The target is the bacterial protein CheW, a positive regulator of CheA activity.

Target sequence: MEEQKRSRPSEADRATDDPWGILSRDDDQSFFCMRMLGERYAFDASHALEVIRLGLLTRLPASPSFLPGVFNHRGEVLAVLDLGQLISDKPTSFAHGSRSVIVQAGPWKLALLAEGIEGLIRIRSEDLEPPPSAGSSTAELLSQVGHDDRGAVAILDLRRVVDAARARSLA

Starting binder: MSRRRRRRGVLAAIIYLLFYGPSSKSEIAREFRRPILEAMEKDKDPEEKVAEILEKFADRLLEELER

Predicted starting complex, target first:
Amino acid sequence: MEEQKRSRPSEADRATDDPWGILSRDDDQSFFCMRMLGERYAFDASHALEVIRLGLLTRLPASPSFLPGVFNHRGEVLAVLDLGQLISDKPTSFAHGSRSVIVQAGPWKLALLAEGIEGLIRIRSEDLEPPPSAGSSTAELLSQVGHDDRGAVAILDLRRVVDAARARSLA
Amino acid sequence: MSRRRRRRGVLAAIIYLLFYGPSSKSEIAREFRRPILEAMEKDKDPEEKVAEILEKFADRLLEELER
Repeated sequence: MEEQKRSRPSEADRATDDPWGILSRDDDQSFFCMRMLGERYAFDASHALEVIRLGLLTRLPASPSFLPGVFNHRGEVLAVLDLGQLISDKPTSFAHGSRSVIVQAGPWKLALLAEGIEGLIRIRSEDLEPPPSAGSSTAELLSQVGHDDRGAVAILDLRRVVDAARARSLA
Repeated sequence: MSRRRRRRGVLAAIIYLLFYGPSSKSEIAREFRRPILEAMEKDKDPEEKVAEILEKFADRLLEELER
């Protein structure tokens, strides 16, 4: 006989009780981590779509330094965002074969320029903190700061990053 | 109509096109995507050709944004 349904939520079925250890990371969050200017930056892993190697970029007229150009990705025009320029006014090293990660932040799809890709990381909720309240332009782009076995990581809010890029492009 | 105003229109078109990308439902952005892709791949001077396309696009995008 098949179980008809769990008409009562039994205590054994609660998500916080995980006897197999499979669900024990419900406190953990997954991020996609990259390196920029000697620092580690990450964002919610659900926003990372694909890691690519950048080819030739087409420059855009009057574009700011943090938007070095656009490229064709499978029949779509995507912009590249140089996060180092946006955050620190310092160019990211854009060498041949540079890696980028295509991200989705709400309605926005774009490529983030990276100096290095660490990939998926997990951080326990207890190792995540609010960003510093003292106002650097970088802190305004963070949703959190975190720490794992490799050290500190700045957690970006990609919607804020896109909003900052748009605001600075229109100024 | 200063040159600064015209450049703001082109920049708005760039931002709308780029950040409103493939997840976008804008018919205008979809209409101009193909000519831009062709210019990027085939034109002898892709930057200049894309700029020409974006200026035509900008008038359409500004009308849409003014609603």

All structures and outcomes here were predicted by a model, and none was measured in an experiment.

The first design made the binder edits R7→V and L11→Y. R7 had no steady target contact, while L11 lay against target S169. Predicted binding was weaker. The model could not place this binder with confidence, so the contacts offer no explanation.

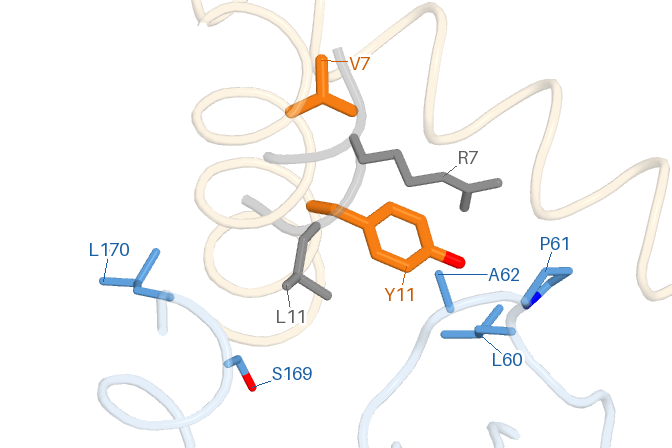
L11→Y and R7→V near target P61, S169 and L170, with old side chains gray, new ones orange and target residues blue. Each close-up shows one of several predicted models, with close polar atoms joined by dashes; only those that persist from model to model count as bonds in the text.

P22→F and P46→F came next. Binder loop residue P22 had rested on target E76, L78 and K109, and P46 had grazed target T58. The design was predicted to bind far worse, again without a reliable pose. Replacing prolines may have disturbed the backbone shape, though that is conjecture.

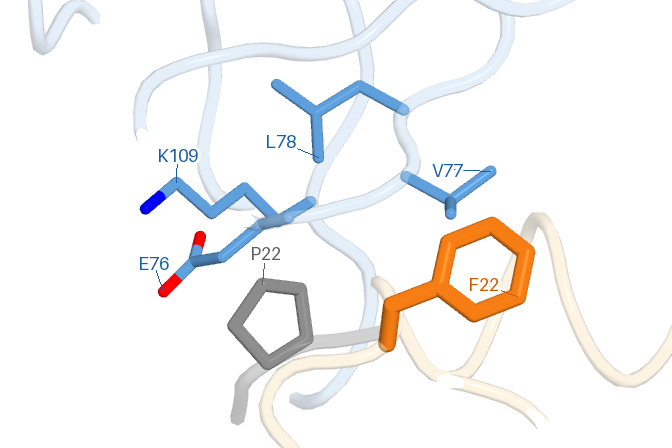
P22→F laid onto the earlier pose, beside target E76, L78 and K109.

Y20→I and S23→G changed the end of the binder's first helix and the following loop. Y20 had leaned on target W108, and S23 had hydrogen-bonded to the backbone of target P107. The result was a large predicted gain, making this design the incumbent. I20 only brushed W108 and G23 had no steady contact, but the binder shifted, bringing its F19 onto target L67 and A79 and its I15 onto target A62. A smaller side chain and a more flexible loop may have let the helix settle more favorably.

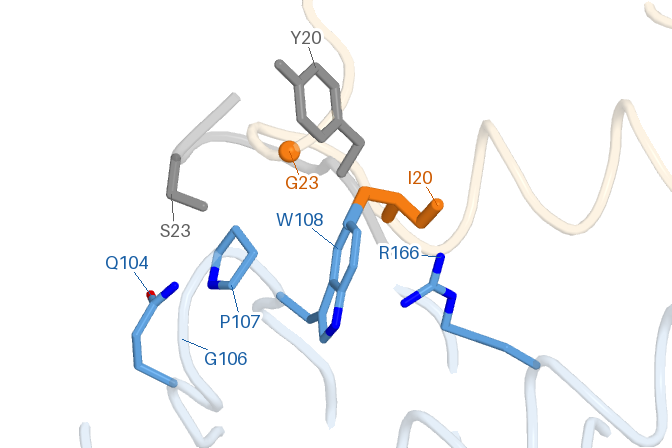
Y20→I and S23→G with target P107, W108 and R166.

The next design combined Y16→W and M40→V. Y16 had lacked a steady partner, whereas M40, in the second helix, had reached target T58, V70, F71, N72 and V77. The modelled interaction got much stronger, and both edits were kept. W16 nestled against target W108, V162, A165, R166 and S169 and hydrogen-bonded to S169, while V40 retained only F71. The pose shifted again, with binder F19 and I20 forming backbone hydrogen bonds to target A79 and K109, respectively. Tryptophan's broad ring plausibly suited this partly nonpolar patch, although neither edit was tried alone.

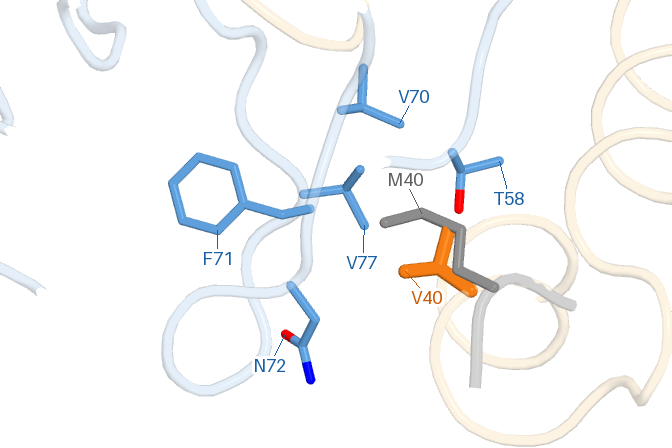
M40→V with target T58, V70, F71, N72 and V77.

F19→L was then paired with E47→D. F19 had covered target L60, V70 and V77, and E47, in the third helix, had formed a salt bridge with target R59. The pair was predicted to be deleterious. L19 kept only V77, while D47 traded the salt bridge for a hydrogen bond to R59's backbone. Leucine was probably too small to span the hydrophobic surface under the ring.

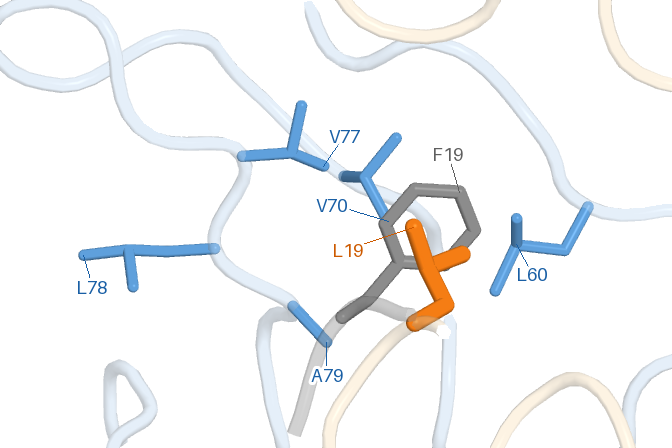
F19→L with target L60, V70, V77 and A79.

L37→R and E47→Q altered a leucine lying on target N72, G75 and V77 and the glutamate paired with target R59. Predicted binding was about the same, and the incumbent stayed. R37 still touched G75 and V77, and Q47 still lay against R59. The salt bridge therefore seemed dispensable, at least with a polar side chain of similar length.

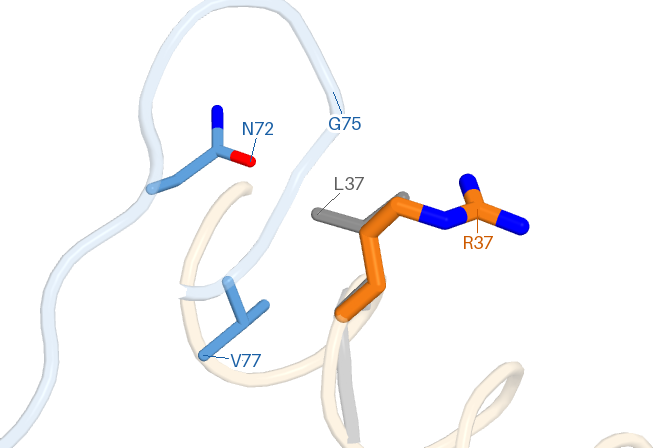
L37→R with target N72, G75 and V77.

Another design took E47→L, at the same contact with target R59, together with E55→W, where the glutamate had skimmed target P61. It was predicted to bind much worse. L47 stayed against R59, W55 made little contact, and binder F19 lost its backbone bond to target A79. Both edits may have left greasy side chains exposed to water.

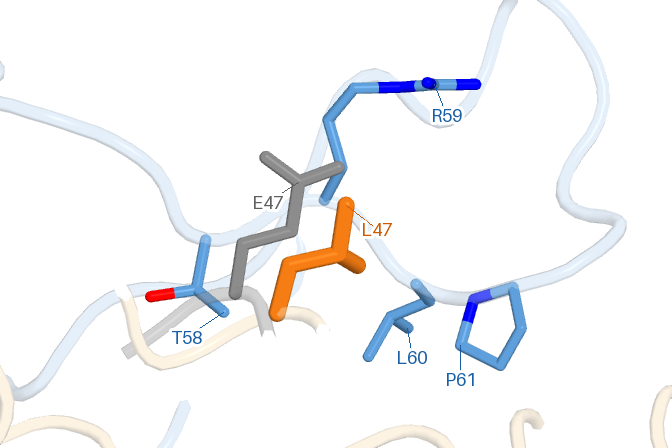
E47→L with target T58, R59, L60 and P61.

E47→I and V50→I replaced the binder residues touching target R59 and T58, respectively. A large predicted loss followed. Both isoleucines lay against target P61 instead, suggesting that the third helix no longer sat the same way on this target loop.

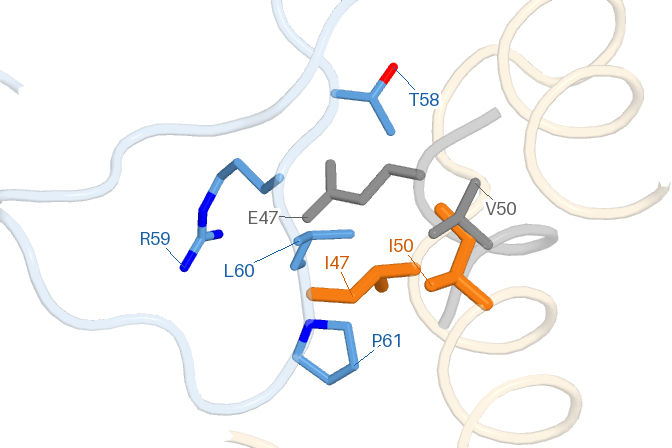
V50→I and E47→I with target T58, R59, L60 and P61.

W16→K and I20→E came next. W16 had occupied the patch between target W108 and S169, and I20 had contacted target L67, A79, W108 and L110. Predicted binding was far weaker. K16 found no steady partner, E20 hardly reached W108, and the binder shifted, its F19 leaving target L60 and V70. Burying charges on these largely nonpolar surfaces was probably too costly.

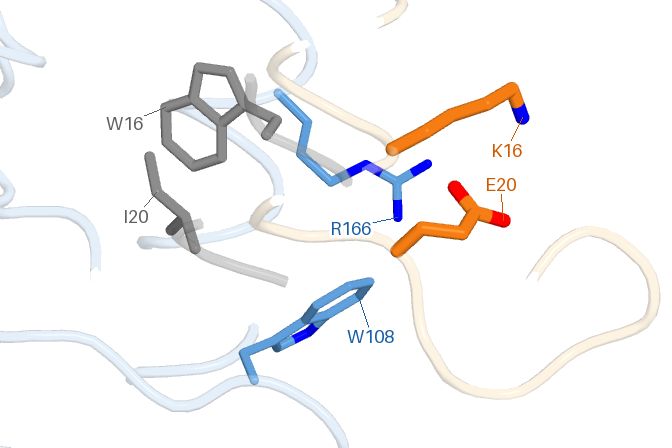
I20→E and W16→K with target W108 and R166, the old binder laid onto the new pose.

G9→R and G21→N replaced two glycines, the first without steady contact and the second just brushing target P107 and W108. This design was predicted to bind better and became the incumbent. R9 hydrogen-bonded to the backbone of target L170, N21 settled on W108, and binder P22 returned to target E76 and K109. The new side chains may have secured both ends of the first helix's binding face, and removing glycine at position 9 may also have steadied the helix.

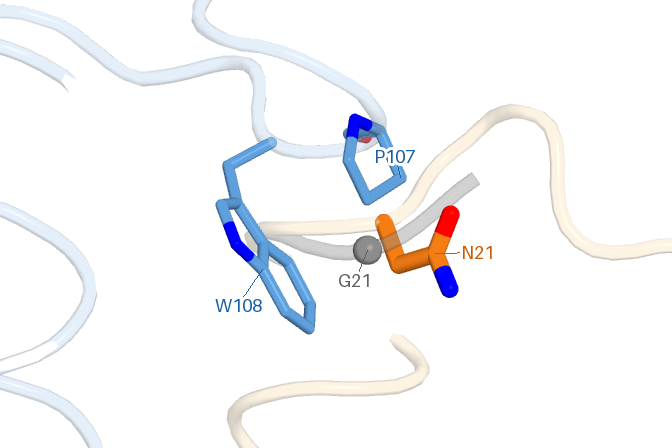
G21→N with target P107 and W108.

The following design carried L11→R and L54→F. By then L11 had no steady contact, while L54 rested on target P61. The modelled interaction got much weaker. R11 found no partner, and F54 touched target L60 as well as P61. These contacts do not explain the loss.

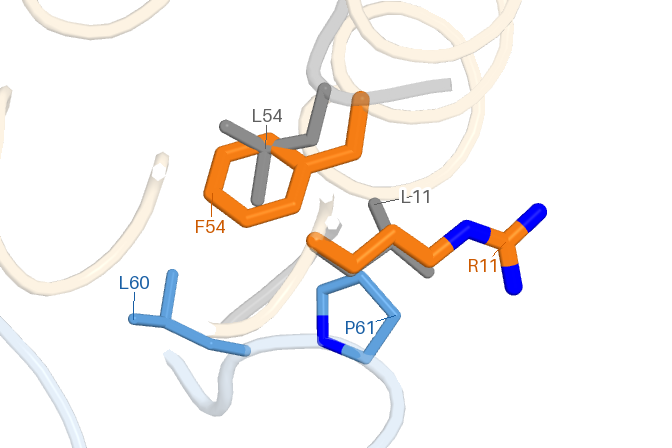
L54→F and L11→R with target L60 and P61.

A13→W was tried alongside I20→E. A13 had grazed target L170, and I20 had sat against target A79, W108 and L110. The edits were predicted to be strongly deleterious. W13 only brushed target R166 and L170, E20 kept just W108, and binder F19 lost target L60 and V77 as its backbone bond moved from A79 to K109. As before, a charge at position 20 seemed ill suited to its nonpolar neighbors.

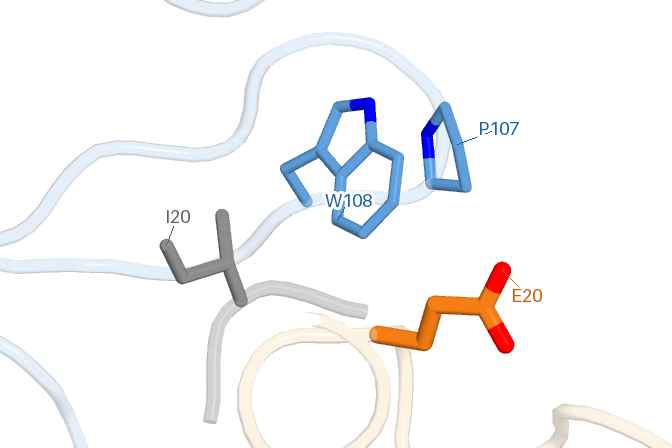
I20→E with target P107 and W108, the old binder laid onto the new pose.

F19→L returned, now with A29→G. F19 had spanned target L60, V70, V77 and A79, while A29 had no steady contact. Predicted binding fell sharply. L19 made only glancing contact with L60 and V77, again suggesting that this site needs the larger ring. G29 gained no contact and may also have loosened the second helix.

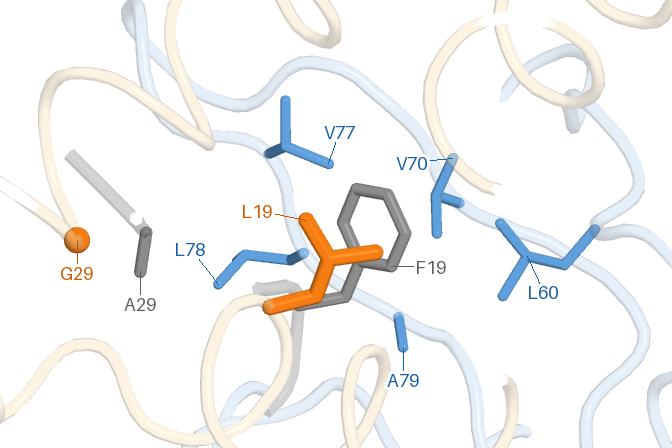
F19→L and A29→G with target L60, V70, V77 and A79.

I36→V trimmed a side chain touching target V77, and D43→A changed a loop residue with no steady partner. Together they were predicted to be neutral and were not kept. V36 still reached V77, now joined by binder V40, so the missing methyl group apparently mattered little.

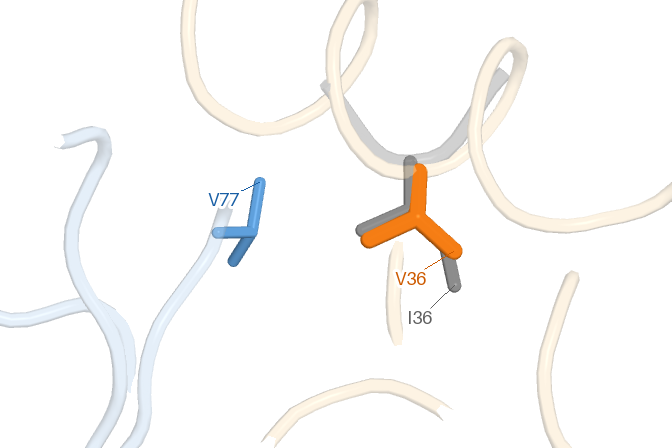
I36→V with target V77.

A13→E and R30→E replaced an alanine that grazed target L170 and an arginine without steady contact. Predicted binding hardly changed, leaving the incumbent in place. E13 formed a salt bridge with target R166 and lay against L170, while E30 found no partner. An exposed ion pair may barely repay the cost of displacing water.

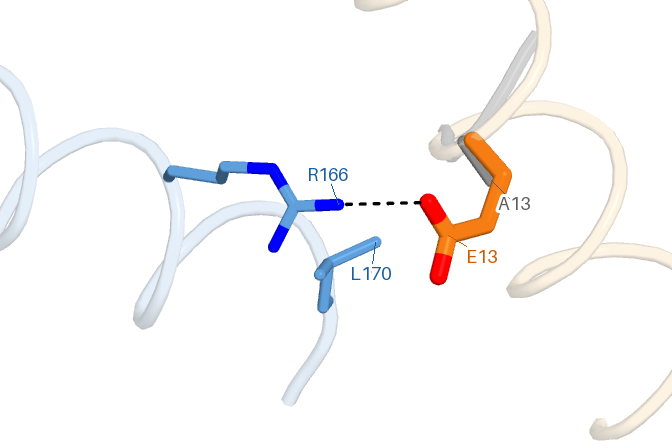
A13→E with target R166 and L170.

L11→R was also combined with E47→D. L11 had no steady partner, and E47 lay against target R59. The design was predicted to bind far worse. R11 hydrogen-bonded to the backbones of target A62 and A171, and D47 to that of R59, but binder F19 lost target A79 and binder I20 lost target L110. The new peripheral bonds may have come at the expense of central packing.

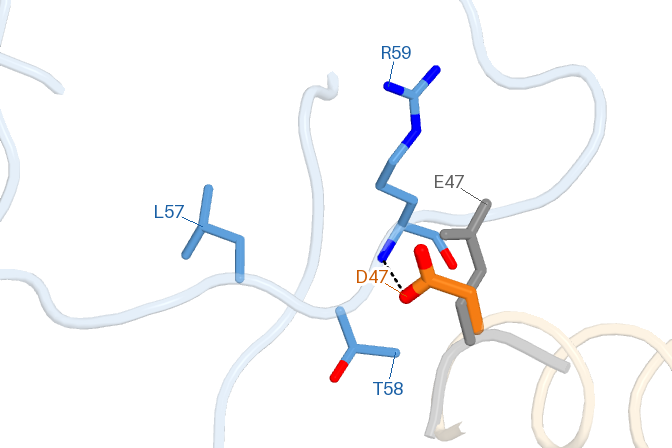
E47→D with target L57, T58 and R59.

The best design overall carried G9→R, Y16→W, Y20→I, G21→N, S23→G and M40→V. It was predicted to bind far better than the starting binder, and its interface was modelled with confidence.

Final binder: MSRRRRRRRVLAAIIWLLFINPGSKSEIAREFRRPILEAVEKDKDPEEKVAEILEKFADRLLEELER

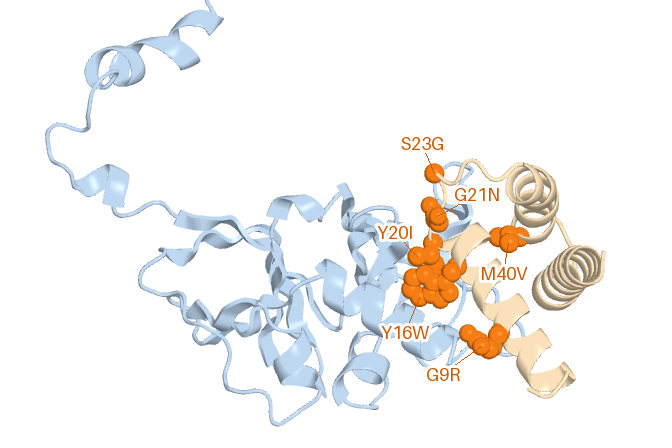
The final complex, with the target pale blue, the binder pale orange and side chains differing from the start as orange spheres.

For this target, the predictions favor a hydrophobic center on the binder's first helix: tryptophan at 16 between target W108 and the V162–S169 helix, phenylalanine at 19 over target L60, V70 and V77, and isoleucine at 20 against target A79, W108 and L110. Backbone hydrogen bonds to target A79 and K109 complete that center. Around it, they favor arginine at binder position 9, asparagine at 21, proline at 22, glycine at 23, valine at 40, and glutamate or glutamine at 47 beside target R59.

Because edits came in pairs, individual blame is uncertain, but the predictions argue against charges at binder positions 16 and 20, leucine at 19, arginine at 11, and aspartate or hydrophobic residues at 47. They favor preserving the central packing over adding polar contacts at its expense.